The nanobody in this run covered a patch of a DUF4286 family protein from a Flavobacteriales bacterium, made up of a helical stretch and a neighbouring strand. The helical part mixes hydrophobic side chains with polar and charged ones, while the strand also offers backbone groups for hydrogen bonding. All structures and binding effects described here were computed, not measured.

The target, possibly one domain of the full protein: MIVYNVSCSVDKSIIKDWLKWIIENHIPEILSCSRFIEAKIYRVVSSKENDITYAIAYKCHNIKDLHHYQANFALDLQKKHLDKFGEKVFCFRTVLEEINIKK

The starting nanobody: QVQLVESGGGPVEAGGSLRLSCAASGRTDSIYLMAWFRQAPGKEREFLSVLVWESGSTSIADSVKGRFTMSRDPAKITVYLQMNGLKPEDTAVYYCAALSNINGDNPFRSRAYDDWGQGTQVTVSS

Computed backbone of the complex, before any changes:
């Protein structure tokens, strides 16, 4: 399994608007056009009130499915996100391969 | 590491056209994205266009949409920026950039890119 993880540092002034848009519009749009089979969103637990980071984990079966998303849809969707929230959100993308730990 | 060499810049009259080239060499087997940016004196680098190497898909900045197009030649490992209807405000140093890592920042930001060319000057006279 491949996980496409998007870690977003979000300015506290836009958290409600960003979360609403991410959950109700952006994640559904990504899932509808891609081969991702699920998405989960996490808030990074921090003792610092101004340290506001979310992780959005998109799962797909293999790297080819991720490359299909990247080749055809990712740029347009990333542009929509940047156009809406600009410098108030910083996202870093990490591609992960799931390592099976069960025997 | 990828080495990038831009060419095709120079003086041009307003309304004219130029085609910029950026040839990639070195470790080119893992290139994910190639992009064009420009920088006018005293300004930050401005995003112009990005191309997904695998598919040739592009995204163009709204400020130049309809005038600029990006393309590639996979055999030469080269990208192009076709610039039509040039205006004096297009005067800048034009930079080619490459990203070989699928991890990273938003590709519409200059800091996302690992490797940069030296730039080519475009000067548009009125």
């Amino acid at each position: 399994m491949i996980v496409y993880n998007v870690s977003c540092s979000v300015d506290k002034s836009i958290i409600k608007d960003w979360l609403k848009w991410i959950i109700e519009n952006h994640i559904p749009e990504i899932l509808s056009c891609s081969r991702f089979i699920e998405a989960k969103i996490y808030r990074v637990v921090s003792s610092k009130e101004n340290d506001i980071t979310y992780a959005i984990a998109y799962k797909c079966h293999n790297i080819k499915d991720l490359h299909h998303y990247q080749a055809n849809f990712a740029l347009d969707l990333q542009k929509k996100h940047l156009d809406k929230f600009g410098e108030k959100v910083f996202c870093f993308r990490t591609v992960l391969e799931e390592i099976n730990i069960k025997k | 590491q990828v080495q990038l060499v831009e060419s095709g810049g120079g003086p041009v009259e307003a309304g004219g056209s130029l085609r910029l080239s950026c040839a990639a060499s070195g470790r080119t087997d893992s290139i994910y994205l190639m992009a064009w940016f420009r920088q006018a004196p005293g300004k930050e680098r401005e995003f112009l266009s990005v191309l997904v190497w695998e598919s040739g898909s592009t995204s163009i900045a709204d400020s130049v949409k309809g005038r600029f197009t990006m393309s590639r030649d996979p055999a030469k490992i080269t990208v192009y920026l076709q610039m039509n209807g040039l205006k004096p405000e297009d005067t800048a140093v034009y930079y080619c950039a490459a990203l070989s890592n699928i991890n990273g920042d938003n590709p519409f930001r200059s800091r996302a890119y690992d490797d940069w060319g030296q730039g080519t000057q475009v000067t548009v006279s009125s």

Residues are numbered sequentially along each chain, not by an antibody scheme. At the start, the nanobody's CDR1 and CDR2 loops lay against the target's helical stretch around Gln70, Ala71 and Leu75, while CDR3 reached both that stretch and the strand from Phe90 to Val95. In each round, a script mutated the parent, meaning the best design so far, and the variant was compared with it.

## Round 1: positions 52 and 105

With isoleucine in place of Val52 in CDR2 and tyrosine in place of Asp105 in CDR3, the nanobody was a far poorer predicted binder. Val52 had rested against the target's Ala71 and Leu75, while Asp105 only grazed Cys91 and Phe92. The variant could not be placed reliably on the target. Both new side chains are larger, so crowding is plausible, but neither can be singled out. The starting design remained the parent.

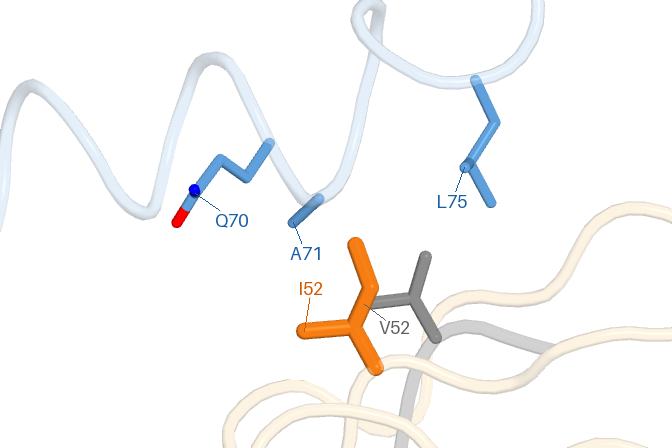
Isoleucine in place of Val52 near the target's Gln70, Ala71 and Leu75, with the old side chain gray, the new one orange and target residues blue. Here and below, any dashes link polar atoms that lie close in one sampled model; only those that persist from model to model count as bonds in the text.

## Round 2: position 57

Alanine in place of Ser57 in CDR2 was predicted to bind much more weakly. The serine had formed a hydrogen bond to the backbone of the target's Ala71, and the variant had no dependable binding pose. Alanine is serine without its hydroxyl, which suggests that giving up a polar contact here with nothing in return was costly.

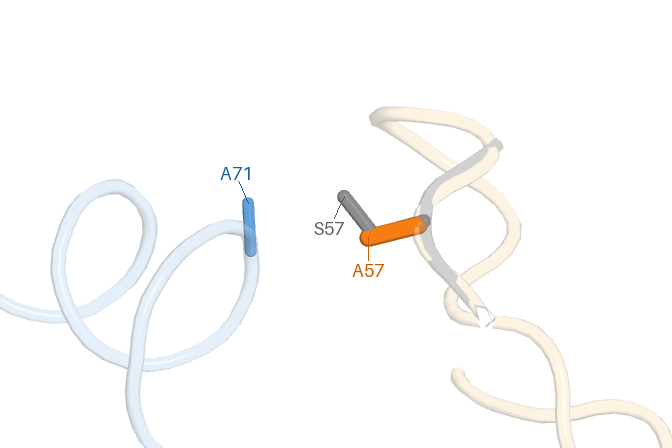
Alanine in place of Ser57, beside the target's Ala71.

## Round 3: positions 57 and 108

Methionine in place of Ser57, together with serine in place of Phe108 in CDR3, gave a design expected to be a far weaker binder. Methionine has no hydroxyl for the bond to the target's Ala71, and serine is too small to cover Leu75, Gln78, Lys79 and Leu82 as the phenylalanine had. Either loss might explain why no convincing complex emerged.

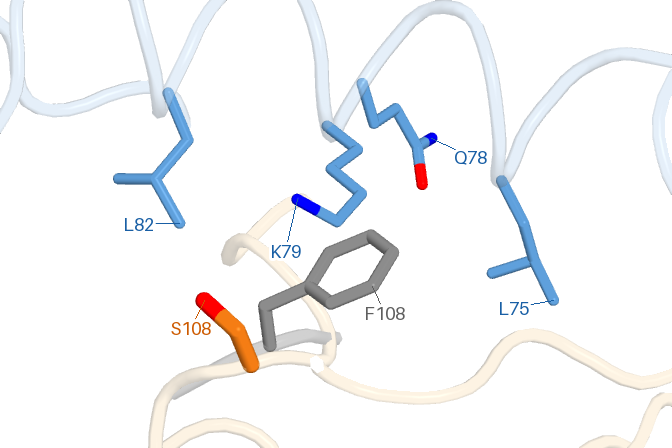
Serine in place of Phe108, laid onto the parent's pose, with the target's Leu75, Gln78, Lys79 and Leu82.

## Round 4: position 105

The variant with isoleucine in place of Asp105 was a much poorer predicted binder. Its position on the target was uncertain, although the aspartate had only brushed the target's Cys91 and Phe92. Such light contacts do not explain the result. Perhaps the aspartate helped shape CDR3, since it often suits turns that a bulky hydrophobic residue fits poorly.

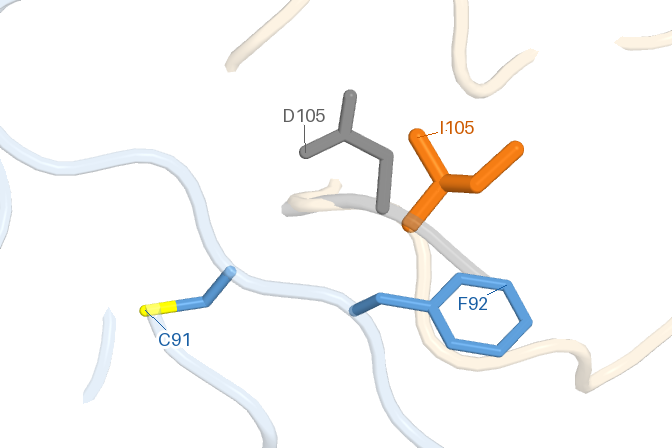
Isoleucine in place of Asp105, near the target's Cys91 and Phe92.

## Round 5: position 108

Threonine in place of Phe108, on its own, was predicted to bind far more weakly. The ring had lain across the target's Leu75, Gln78, Lys79 and Leu82, where the leucines and the carbon stems of the polar side chains make a broad, greasy surface. Threonine is short and partly polar, so it probably could not fill that space, and the modelling found no settled pose.

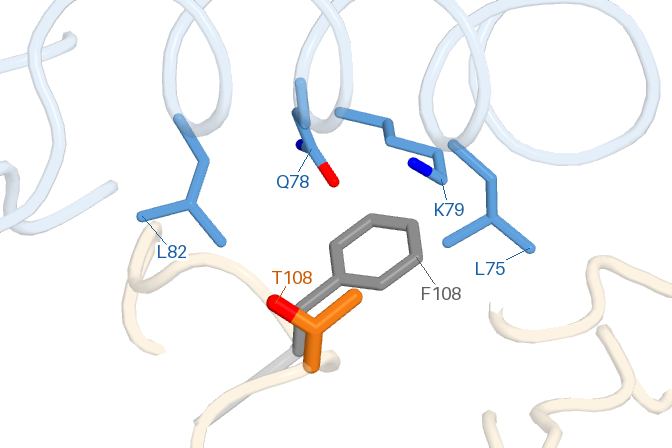
Threonine in place of Phe108, overlaid on the parent's pose, with the target's Leu75, Gln78, Lys79 and Leu82.

## Round 6: positions 52 and 102

This round put glutamine in place of Val52 and valine in place of Ile102 in CDR3, and the result was expected to be a much weaker binder. The first mutation brought a longer, polar side chain to a hydrophobic contact with the target's Ala71 and Leu75. The second shortened the residue that had leaned on Val95. With no trustworthy model of the complex, their effects could not be separated.

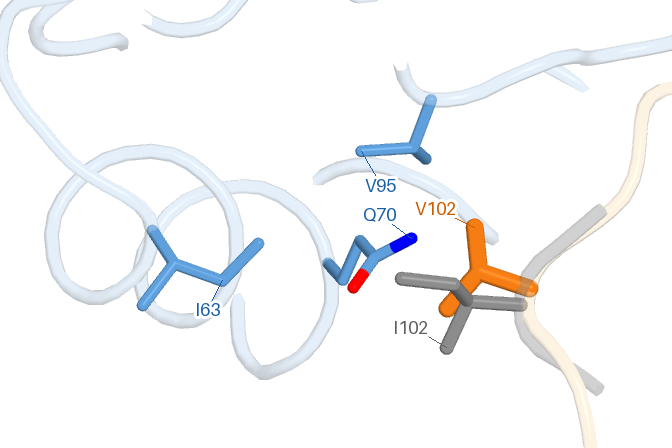
Valine in place of Ile102, laid onto the parent's pose, with the target's Ile63, Gln70 and Val95.

## Round 7: positions 54 and 108

Aspartate in place of Glu54 in CDR2, paired with threonine in place of Phe108, made a far poorer predicted binder. Again the pose was unresolved. Glu54 had made only a glancing contact with the target's His67, and aspartate keeps its charge. Since the threonine alone had produced a similarly large drop, this round says little about position 54.

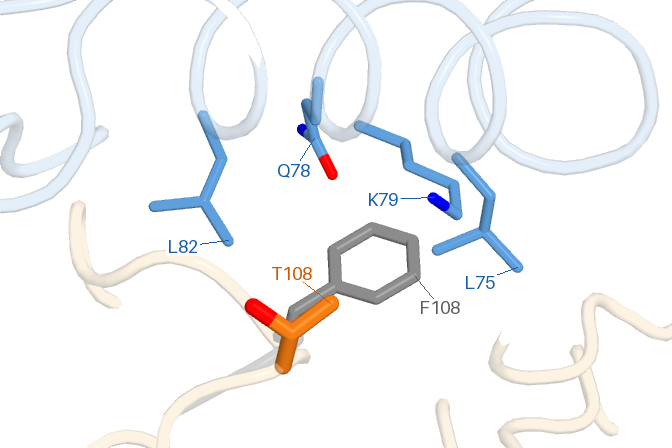
Threonine in place of Phe108, superimposed on the parent's pose, with the target's Leu75, Gln78, Lys79 and Leu82.

## Round 8: position 108

With glycine in place of Phe108, the design was predicted to bind much more weakly. Glycine leaves no side chain to meet the target's Leu75, Gln78, Lys79 and Leu82, and it may also loosen the loop. As with the other small replacements here, no reliable pose was found, pointing to the phenylalanine as an anchor.

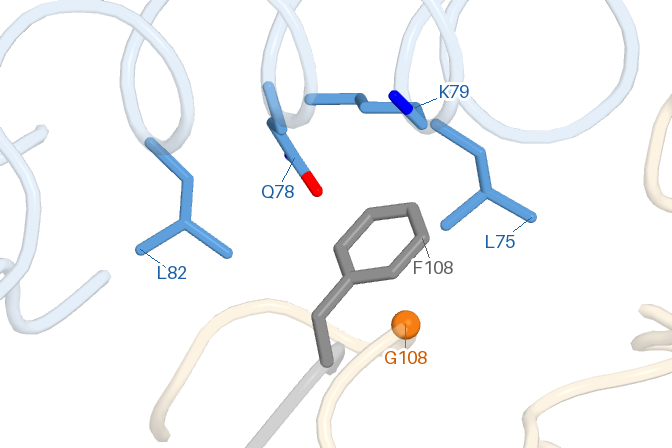
Glycine in place of Phe108, with the target's Leu75, Gln78, Lys79 and Leu82.

## Round 9: positions 55 and 103

Glycine in place of Ser55 in CDR2 and glutamine in place of Asn103 in CDR3 left predicted binding about the same. Ser55 had touched the target's Ala71 and hydrogen-bonded to its backbone, whereas glycine made no lasting contact. Asn103 had lain against Thr94 and bonded to the backbone of Val95; glutamine lost that bond and rested on Arg93 and Thr94. Neither hydrogen bond seemed indispensable, though the new packing may have offset a loss. The starting design was still the parent.

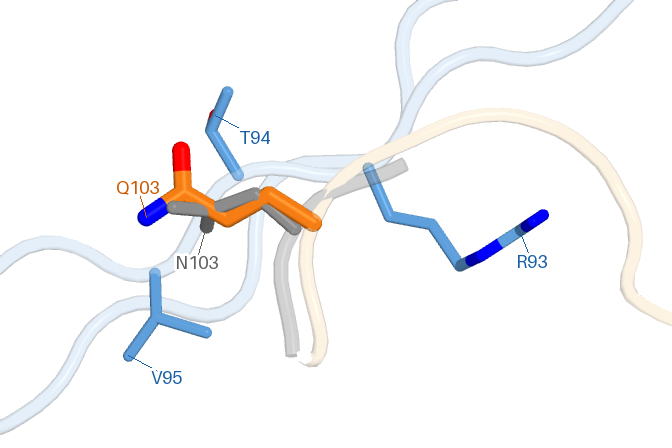
Glutamine in place of Asn103, alongside the target's Arg93, Thr94 and Val95.

## Round 10: position 59

Leucine in place of Ser59 in CDR2 yielded a better predicted binder. Serine had touched only the target's Leu75, while leucine kept that contact and also reached Lys79. A larger hydrophobic side chain suits both a leucine and the carbon stem of a lysine, so it probably extended the greasy contact that the binder's Phe108 made with the same residues. This variant became the parent.

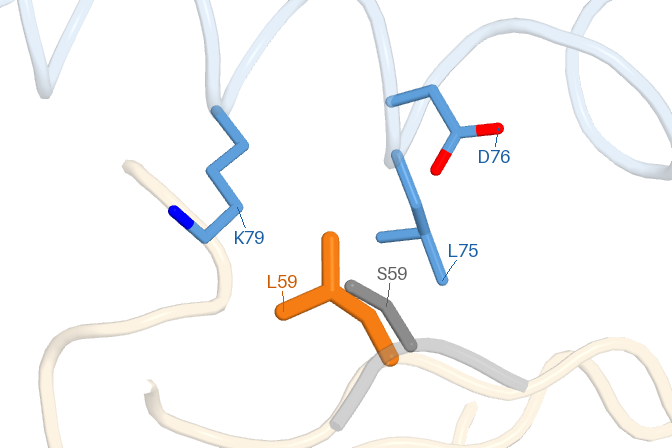
Leucine in place of Ser59, with the target's Leu75, Asp76 and Lys79.

## Round 11: position 52

The design carrying leucine in place of Val52 was expected to be a far weaker binder. Valine had fitted against the target's Ala71 and Leu75, but with leucine the nanobody could not be positioned with any certainty. Leucine is also hydrophobic, so size or shape was the likely problem. That reading fits the earlier variants with isoleucine and glutamine, both larger than valine, though each carried a second mutation.

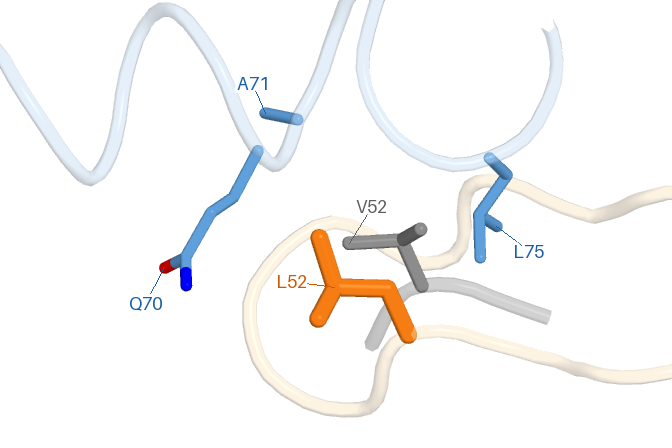
Leucine in place of Val52, near the target's Gln70, Ala71 and Leu75.

## Round 12: position 103

Phenylalanine in place of Asn103 was predicted to bind far more weakly. The ring sat against the target's Thr94 and Val95, but the asparagine's hydrogen bond to the Val95 backbone was gone. The glutamine variant had also lost that bond with little overall change, so its loss is unlikely to be the whole explanation. A bulky, nonpolar ring may be a poor neighbour for the strand's polar backbone.

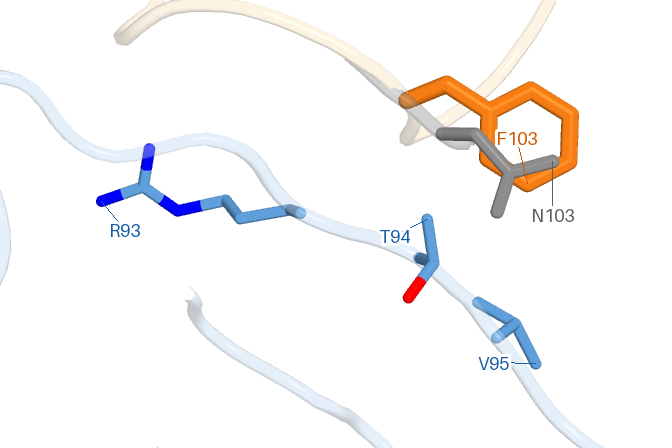
Phenylalanine in place of Asn103, alongside the target's Arg93, Thr94 and Val95.

## Round 13: position 32

Glutamate in place of Tyr32 in CDR1 produced a much poorer predicted binder. The tyrosine had lain against the target's Gln70, and the variant had no well-defined pose. A flexible, charged side chain that prefers water probably could not stand in for a flat aromatic surface. The Leu59 design stayed on as the parent.

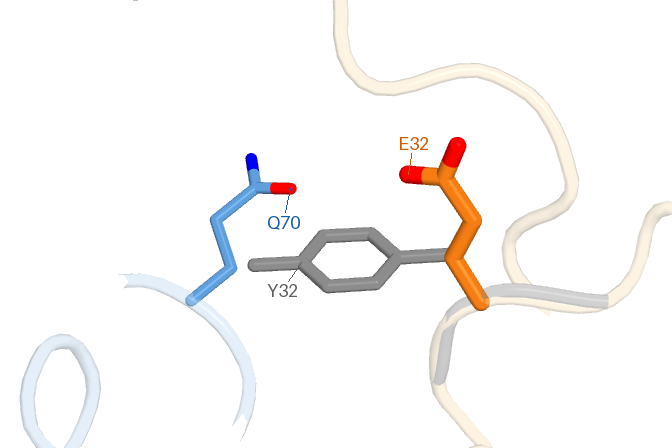
Glutamate in place of Tyr32, laid onto the parent's pose, beside the target's Gln70.

## Round 14: position 57

With lysine in place of Ser57, the nanobody was predicted to bind more tightly. The hydrogen bond to the backbone of the target's Ala71 gave way to a salt bridge with Asp76, an acidic residue within reach of lysine's long, positively charged side chain. Alanine had removed the same bond without offering a replacement, and methionine could not have made a salt bridge either, so this position seems to need a polar partnership of some kind. Lys57 joined Leu59 in the new parent.

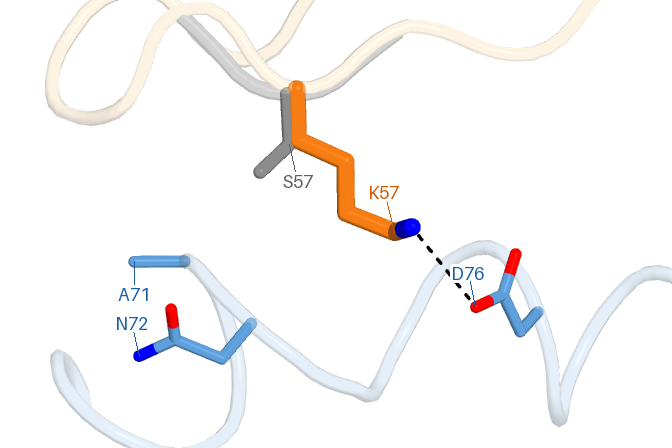
Lysine in place of Ser57, with the target's Ala71, Asn72 and Asp76.

## Round 15: positions 32 and 109

Phenylalanine in place of Tyr32, combined with tyrosine in place of Arg109 in CDR3, was expected to be a stronger binder. Phenylalanine kept the ring contact with the target's Gln70, suggesting that the hydroxyl was dispensable. Arg109 had rested on the target's Phe90, whereas tyrosine only skimmed Leu82, Gly86 and Glu87; in this design, the binder's Arg111 lay against Phe90. These contacts do not clearly explain the gain, and neither mutation can take sole credit. Both were carried forward.

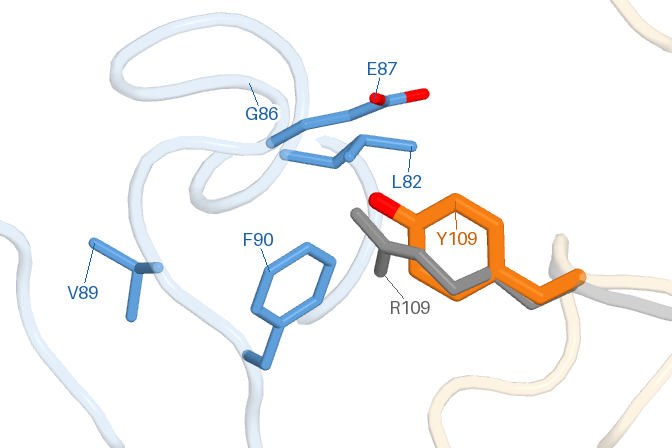
Tyrosine in place of Arg109, with the target's Leu82, Gly86, Glu87, Val89 and Phe90.

## Round 16: positions 109 and 111

Tryptophan in place of Tyr109 and tyrosine in place of Arg111, both in CDR3, gave a design predicted to bind about as tightly as the parent. The larger tryptophan turned a light touch on the target's Leu82 into real packing, but Tyr111 only brushed Phe90, where arginine had sat closely. Elsewhere, the binder's Val52 picked up contact with the target's Ala71, and Asp105 with Phe92. Gains and losses may have cancelled, and the parent was kept.

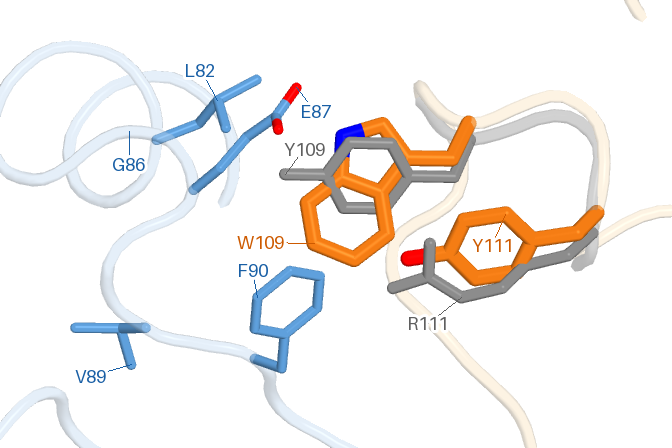
Tryptophan in place of Tyr109 and tyrosine in place of Arg111, with the target's Leu82, Gly86, Glu87, Val89 and Phe90.

## Round 17: positions 102 and 109

Glycine in place of Ile102, along with alanine in place of Tyr109, made a far poorer predicted binder. Isoleucine had packed against the target's Val95, while glycine merely grazed Gln70, Arg93 and Val95. Alanine lost the tyrosine's faint contacts. New contacts from the binder's Val52 to the target's Ala71, and from Asp105 to Phe90, did not compensate. Losing the isoleucine looks the likelier cause, but it was not tested alone.

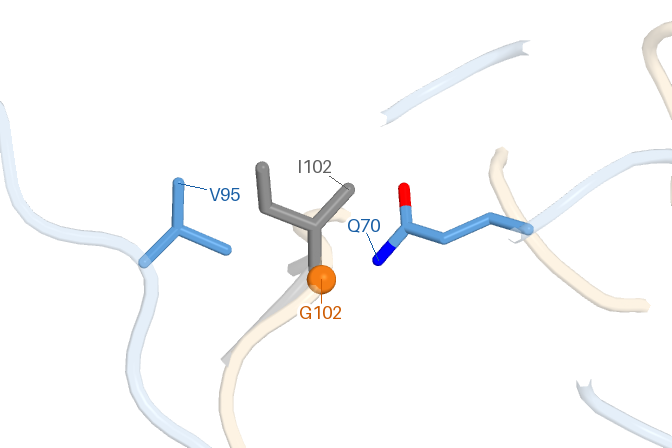
Glycine in place of Ile102, near the target's Gln70 and Val95.

## Round 18: position 50

The variant with tyrosine in place of Val50 in CDR2 was expected to be a much weaker binder. Valine had sat against the target's Leu75, which the binder's Val52, Leu59, Pro107 and Phe108 also touched. There was probably no room for an aromatic ring in that cluster, and no credible pose emerged. The parent was unchanged.

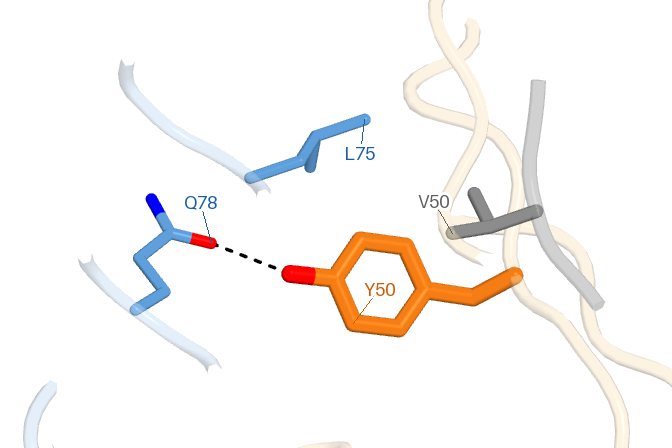
Tyrosine in place of Val50, with the target's Leu75 and Gln78.

## The final design

The best design overall came from round 15, with phenylalanine in place of Tyr32, lysine in place of Ser57, leucine in place of Ser59 and tyrosine in place of Arg109. It was predicted to bind far more tightly than the starting nanobody, and its interface was modelled with confidence.

Its sequence: QVQLVESGGGPVEAGGSLRLSCAASGRTDSIFLMAWFRQAPGKEREFLSVLVWESGKTLIADSVKGRFTMSRDPAKITVYLQMNGLKPEDTAVYYCAALSNINGDNPFYSRAYDDWGQGTQVTVSS

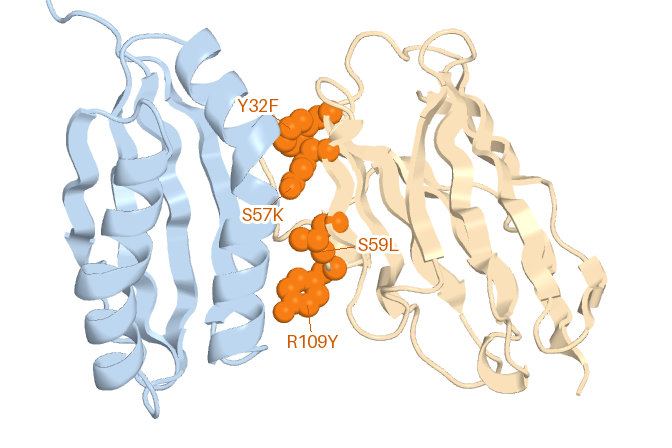
The whole final complex, with the target pale blue, the nanobody pale orange and the side chains that differ from the start as orange spheres.

The predictions favor a close hydrophobic fit around the target's Leu75, extending to Gln78, Lys79 and Leu82. On the binder, that means a large ring at 108 beside Pro107, compact valines at 50 and 52, and leucine at 59. Around this core, they favor lysine at 57 to pair with the target's Asp76 and an aromatic ring at 32 against Gln70. The binder's framework residue Asp62 formed a salt bridge with the target's Lys79 while sitting near the like-charged Asp83, but was never varied.

Along the target's strand, the modelled interface rested on the binder's Ile102 against Val95, a polar amide at 103 beside Thr94, a backbone hydrogen bond from Gly104 to Arg93, and Arg111 against Phe90. The predictions argue against shrinking Phe108, enlarging Val50 or Val52, or putting alanine at 57, glutamate at 32 or phenylalanine at 103. They also favor keeping Asp105 over a bulky hydrophobic residue, even though it hardly touched the target.